The target is a response regulatory domain-containing protein from Bdellovibrio sp. CG11_big_fil_rev_8_21_14_0_20_39_38, possibly one domain of it.

Target sequence: MRLLLIDDNSEILSALKDYCLSMNLASFITTANSGREALGFCSSQDFDGIICDFEMPELDGITVFILMKEMLLKMPPFIIFSGNVEIAKHMAQEKNLDIHALINKPHFEQLTDALKDIKSQKGMKD

Starting minibinder: MTRKEMLREELKKAKSVEEWVERILKAPSSPGAGFKLLGSKEMTKEERREAMREVAEVLEERQ

The two are predicted to dock like this:
């Protein structure tokens, strides 16, 4: 499973990458420090899932979702993983966004469950 | 006028990146009349990738 991890904190990106690899949740991981960088990667690569922070400069995680949903031929499952998820939940509900999961940091178990659900939907097994 | 030039023109009109995103998502997708430049059913995968790259590039230029 190919994942794109988006967070403006490079320490969080490193921790997420290590977690996903150690838990055998991904075979390839691309990291982006901003929504702009993430759009760049999506212009040349396909991903099976996206994990995105909400509170980021310039493009917040909800705006990144909206842009990707509009521009990608096939939108992969998109997870918000944020220290302040309640605002993102409100915005997602208000705009009727089909975000796969909205999860508070540091609930890695919930993140693992969401990623396993994505793997199951794609018919991928360990 | 190219897509990238149209994206830049809309960015000049917007008060924020958030407003710019809303403008480009809602603009009509007619050639020569609209600014809805993103994500139509008629666009190929490569055309979508090029549009996405151009959005990222315009954001980078504003930095």

All structures and binding outcomes here are computed predictions, and none comes from an assay.

The first trial is p.Arg48Met. Per the model, binding moves sharply downward from the starting design, and no reliable pose emerges. In the binder's third helix, Arg48 hydrogen-bonds to the backbone of target Glu70 and Met71 and rests against Met71 and Leu73. Methionine offers a long nonpolar chain but cannot donate those bonds, which probably explains the loss.

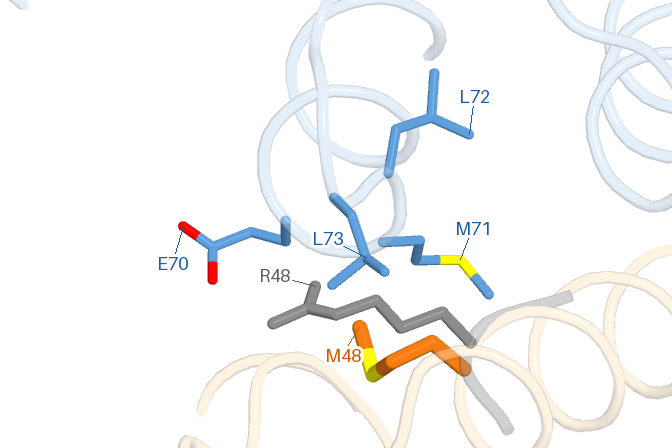
The edit p.Arg48Met beside target Glu70, Met71, Leu72 and Leu73, with the old side chain gray, the new one orange and target residues blue. The close-ups each come from a single predicted structure, whose polar contacts are dashed; the description keeps to bonds found in a majority of the models.

Swapped into the running best, p.Leu25Met + p.Gly39Tyr + p.Arg48Phe severely impairs predicted binding. The model cannot place this variant with confidence. Originally, binder Leu25 leans on target Glu70, and loop residue Gly39 grazes Glu70 and Met71, where tyrosine may be too bulky. Phenylalanine, like methionine, lacks the donors of Arg48, though any of these edits could contribute.

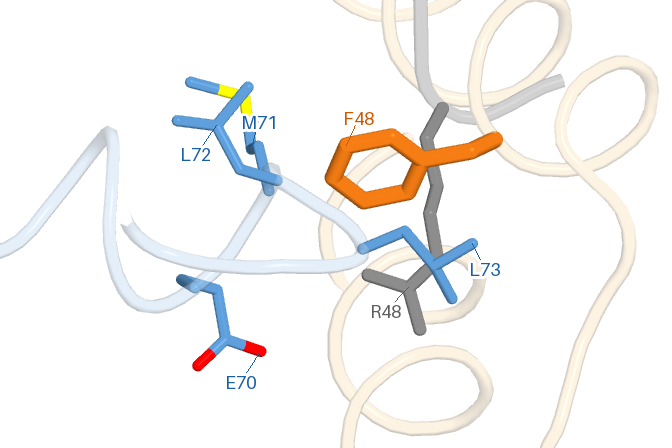
The edit p.Arg48Phe, overlaid on the earlier pose, with target Glu70, Met71, Leu72 and Leu73.

The next trial tests p.Pro28Ala, and binding drops, per the model. Binder Pro28 lies in a loop with no lasting target contact. Alanine brushes target Glu70, and binder Val55 gains packing on target Met71. These gains do not explain a decline; perhaps proline helps by stiffening the loop.

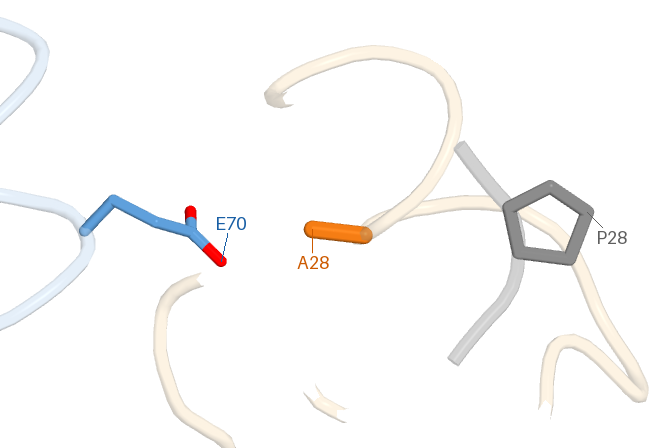
The edit p.Pro28Ala near target Glu70, with the old binder overlaid on the new pose.

If you make p.Val21Pro + p.Lys36Arg, predicted binding goes far down. No dependable pose remains. Binder Val21 sits in the second helix against target Thr63 and Leu67, while loop residue Lys36 only skims target Glu70. Arginine keeps the charge, so the helix-breaking proline is the likelier cause, although it is not tested alone.

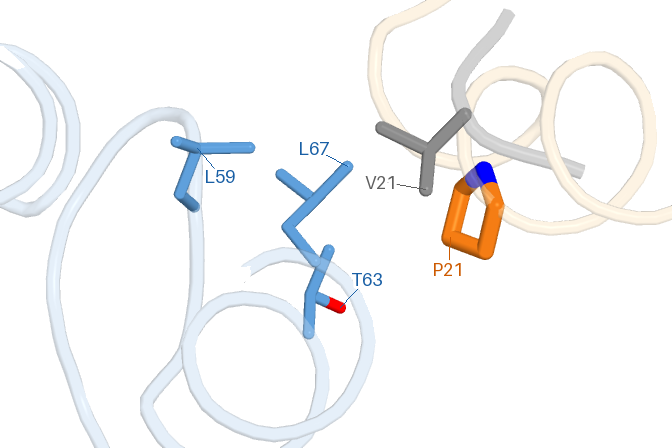
The edit p.Val21Pro, overlaid on the earlier pose, with target Leu59, Thr63 and Leu67.

Modelled binding after p.Leu25Phe moves downward relative to the running best. The ring extends this second-helix position's contact from target Glu70 to Leu67 and Met71. Binder Glu22 gains a salt bridge to target Lys95, and binder Arg53 meets target Ser43. However, binder Arg48 loses its bond to the target Met71 backbone, the Leu59 residues of the two chains separate, and binder Glu18 nears the like-charged target Asp60. The extra bulk seems to shift the binder unfavorably.

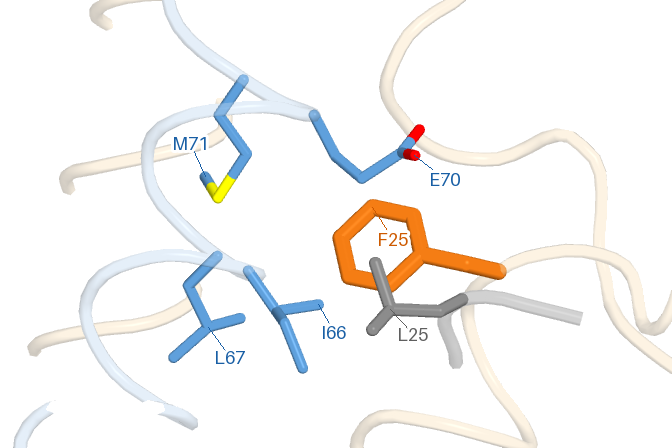
The edit p.Leu25Phe with target Ile66, Leu67, Glu70 and Met71.

Introducing p.Val21Ile + p.Arg49Tyr greatly weakens predicted binding, leaving the pose uncertain. In the third helix, binder Arg49 lies along target Ser43 and Ser44 and forms a salt bridge with Asp46, which neutral tyrosine cannot replace. Isoleucine at binder position 21 may also crowd target Thr63 and Leu67. The trial does not separate these possibilities.

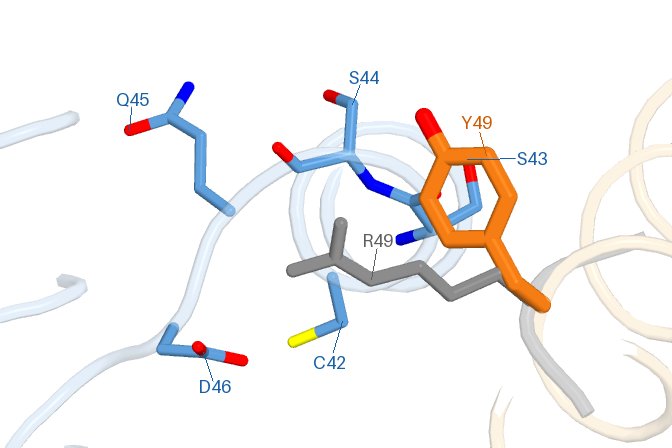
The edit p.Arg49Tyr, overlaid on the earlier pose, with target Cys42, Ser43, Ser44, Gln45 and Asp46.

With p.Leu38Ile + p.Leu59Phe + p.Glu60Gly, binding drops steeply, per the model. There is no trustworthy complex to inspect. Beforehand, binder Leu38 reaches from a loop to target Met71, binder Leu59 nestles against target Arg36, Glu58 and Leu59, and binder Glu60 touches target Arg36. Reshaping both leucines could spoil their fit, and glycine could loosen the third helix.

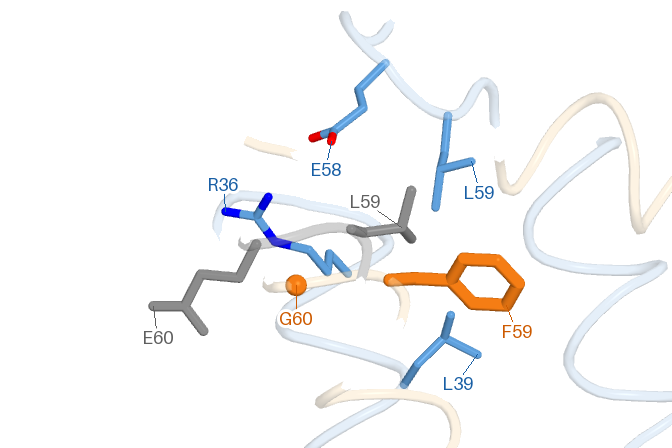
The edits p.Leu59Phe + p.Glu60Gly with target Arg36, Leu39, Glu58 and Leu59.

Make p.Lys45Leu + p.Leu59Gln, and predicted binding goes down heavily. The binder again finds no convincing placement. Leucine removes the charge that pairs binder Lys45, in the third helix, with target Asp46. Glutamine puts a polar amide where binder Leu59 supplies nonpolar packing. Either could be costly.

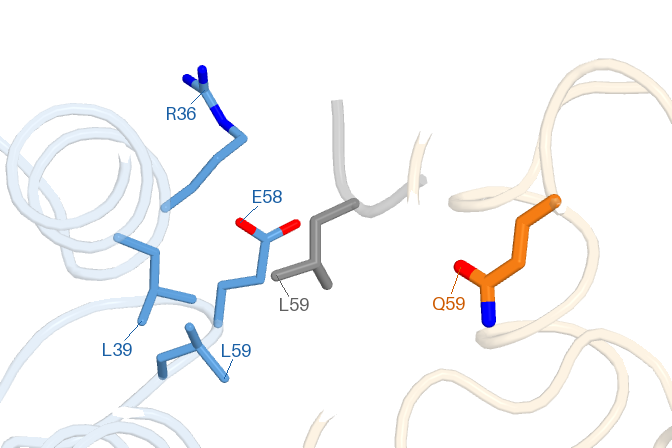
The edit p.Leu59Gln, overlaid on the earlier pose, with target Arg36, Leu39, Glu58 and Leu59.

Per the model, binding after p.Val17Arg + p.Lys36Val + p.Leu59Thr moves far downward, with no credible pose. Binder Val17, in the second helix, rests on target Glu58; arginine complements that charge but may not fit. Valine at binder position 36 removes a charge near target Glu70, and threonine shortens the side chain facing target Arg36. None is tested alone, and the starting design remains the running best.

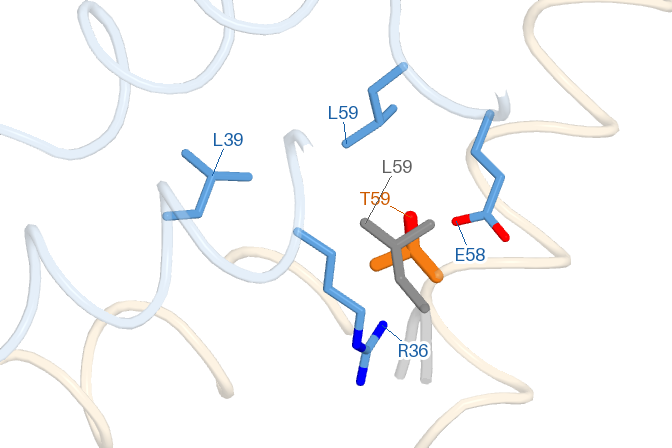
The edit p.Leu59Thr with target Arg36, Leu39, Glu58 and Leu59.

Swapped into the running best, p.Val17Ala + p.Glu18Asn boosts predicted binding, and both edits carry forward. Binder Ala17 touches target Leu59 as well as Glu58. Whereas Glu18 has no stable contact, Asn18 hydrogen-bonds to target Asp60, including its backbone, and to Thr63, against which it also packs. Elsewhere, binder Arg53 and Val55 meet target Ser43 and Met71 respectively, while binder Glu60 leaves target Arg36. Alanine may let the helix approach, and a neutral amide should suit an aspartate neighbor better than another acid does. The credit belongs to the pair.

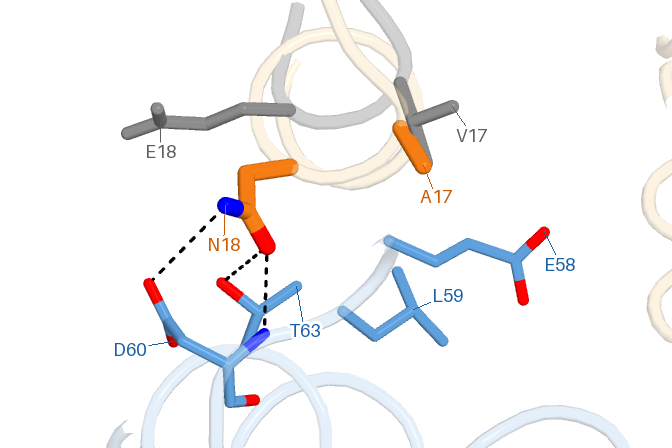
The edits p.Val17Ala + p.Glu18Asn with target Glu58, Leu59, Asp60 and Thr63.

The following trial tests p.Pro31Ala, and binding holds about steady, per the model. Neither residue at this binder loop position keeps contact with the target, so this proline appears dispensable. The edit is not kept.

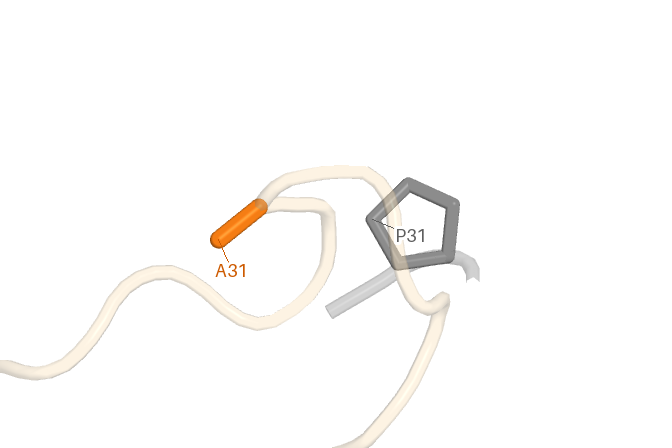
The edit p.Pro31Ala, with the old binder overlaid on the new pose and no target residue close enough to draw.

If you make p.Glu10Gln + p.Arg49Lys + p.Glu50Gln, predicted binding goes down. Binder positions 10 and 50, in the first and third helices, stay clear of the target before and after. Lys49 still touches target Ser43 but loses Ser44 and the salt bridge to Asp46. This suggests that arginine's reach and shape matter beyond its charge, though the glutamines could act indirectly.

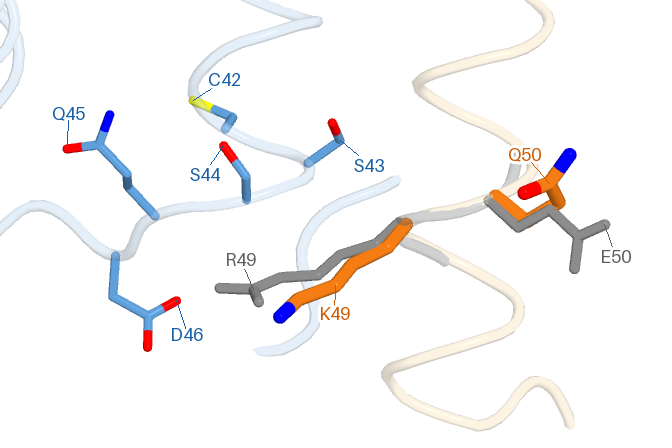
The edits p.Arg49Lys + p.Glu50Gln with target Cys42, Ser43, Ser44, Gln45 and Asp46.

Relative to the running best, modelled binding after p.Trp20Phe moves upward, and the edit is kept. Neither ring at this second-helix position makes a lasting target contact. Binder Arg48 even loses packing on target Met71, as does binder Leu59 on target Glu58. The contacts do not explain the gain; the smaller ring may fit better within the binder.

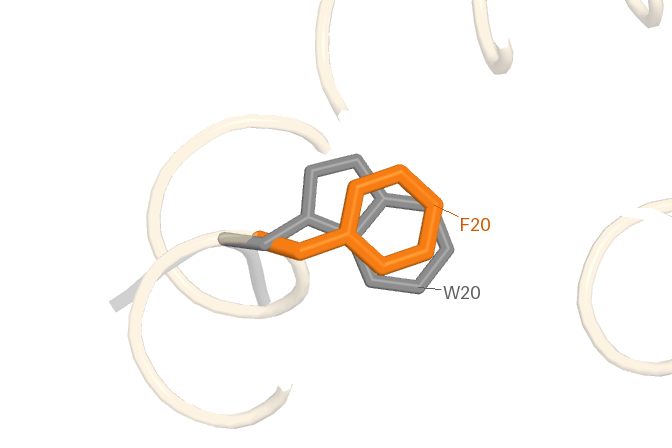
The edit p.Trp20Phe, with no target residue close enough to draw.

Swapped into the running best, p.Met52Ile + p.Glu60Tyr badly impairs predicted binding. From the third helix, binder Met52 reaches target Leu39, Cys42, Ser43, Met71 and Leu72. The shorter, branched isoleucine loses Cys42 and Leu72. Binder Tyr60 lies against target Arg36, as Glu60 can. Hydrogen bonds from binder Arg53 to the target Ser43 backbone and from binder Gln63 to target Glu58 also disappear. Poorer filling of the methionine's pocket is a plausible cause, but tyrosine may share the responsibility.

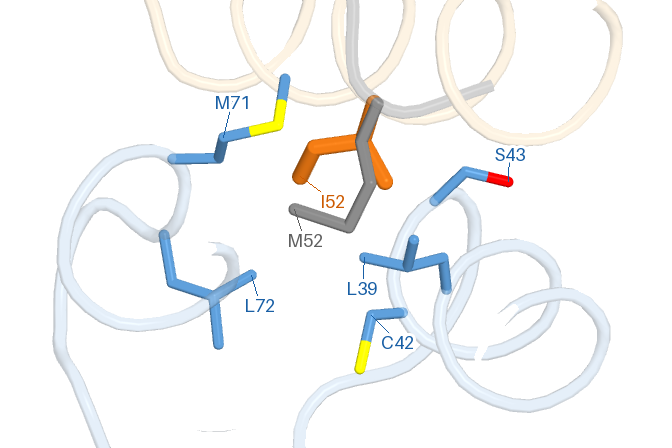
The edit p.Met52Ile with target Leu39, Cys42, Ser43, Met71 and Leu72.

With p.Phe35His, binding holds roughly steady, per the model. This binder loop position has no consistent target contact with either ring. Binder Leu25 gains packing on target Leu67, while binder Gln63 loses its hydrogen bond to target Glu58. The running best is unchanged.

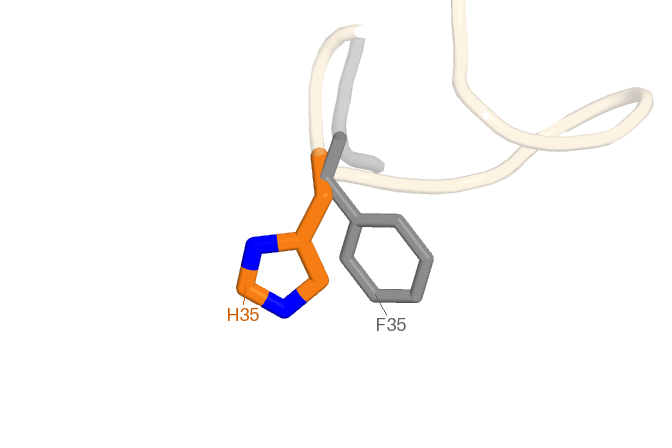
The edit p.Phe35His, with no target residue close enough to draw.

Make p.Glu19Asp + p.Phe35His + p.Arg62Gly, and predicted binding goes up, so all three carry forward. These binder positions, in the second helix, a loop and the third helix, have no persistent target contact before or after. Since His35 alone makes little difference, the gain probably involves Asp19, Gly62 or the combination. The contacts offer no explanation.

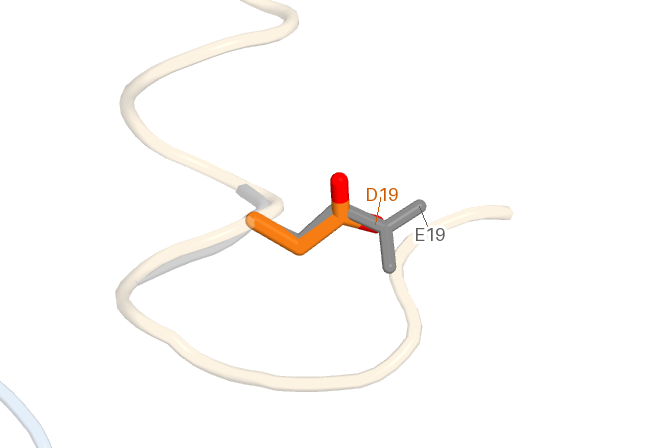
The edit p.Glu19Asp, with no target residue close enough to draw.

The best design overall carries p.Val17Ala + p.Glu18Asn + p.Glu19Asp + p.Trp20Phe + p.Phe35His + p.Arg62Gly. It is predicted to bind far better than the starting design, with a confidently modelled interface.

Final minibinder: MTRKEMLREELKKAKSANDFVERILKAPSSPGAGHKLLGSKEMTKEERREAMREVAEVLEEGQ

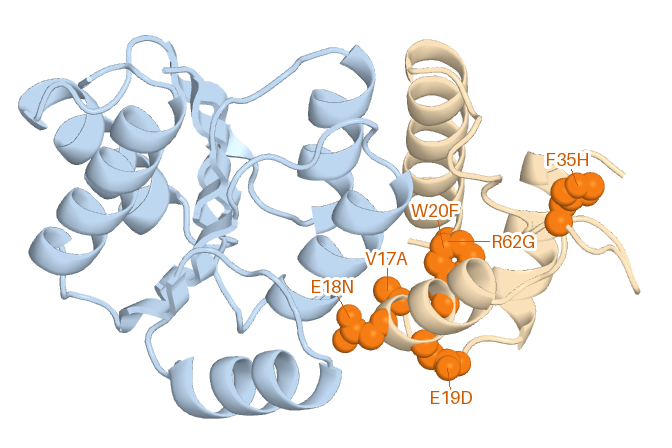
The final complex, with the target pale blue, the binder pale orange and side chains that differ from the start as orange spheres.

Against this target, the predictions favor closely fitted nonpolar contacts bordered by specific polar ones. In the binder's third helix, they favor Arg48 for bonding to the backbone of target Glu70 and Met71, the clearest requirement from a single edit. They also support Lys45 and Arg49 pairing with target Asp46, and a long, flexible Met52 among target Leu39, Cys42, Met71 and Leu72. Binder Leu59 rests on target Arg36, and every variant replacing it is predicted to bind far worse, though always with other edits. Binder Arg53 and Gln63 add hydrogen bonds to target Ser43 and Glu58.

In the second helix, the predictions favor a small Ala17 against target Glu58 and Leu59, together with a neutral Asn18 bonding to target Asp60 and Thr63. Modest aliphatic side chains suit the rest: binder Val21 on target Thr63 and Leu67, binder Leu25 on target Ile66, Leu67 and Glu70, and the binder loop's Leu38 on target Met71. Away from direct contact, they favor Phe20, Pro28 and the grouping of Asp19, His35 and Gly62.

The predictions argue against a nonpolar residue at binder position 48 and phenylalanine at 25. Less certainly, they discourage proline at 21, isoleucine at 52, and giving up the salt bridges to target Asp46.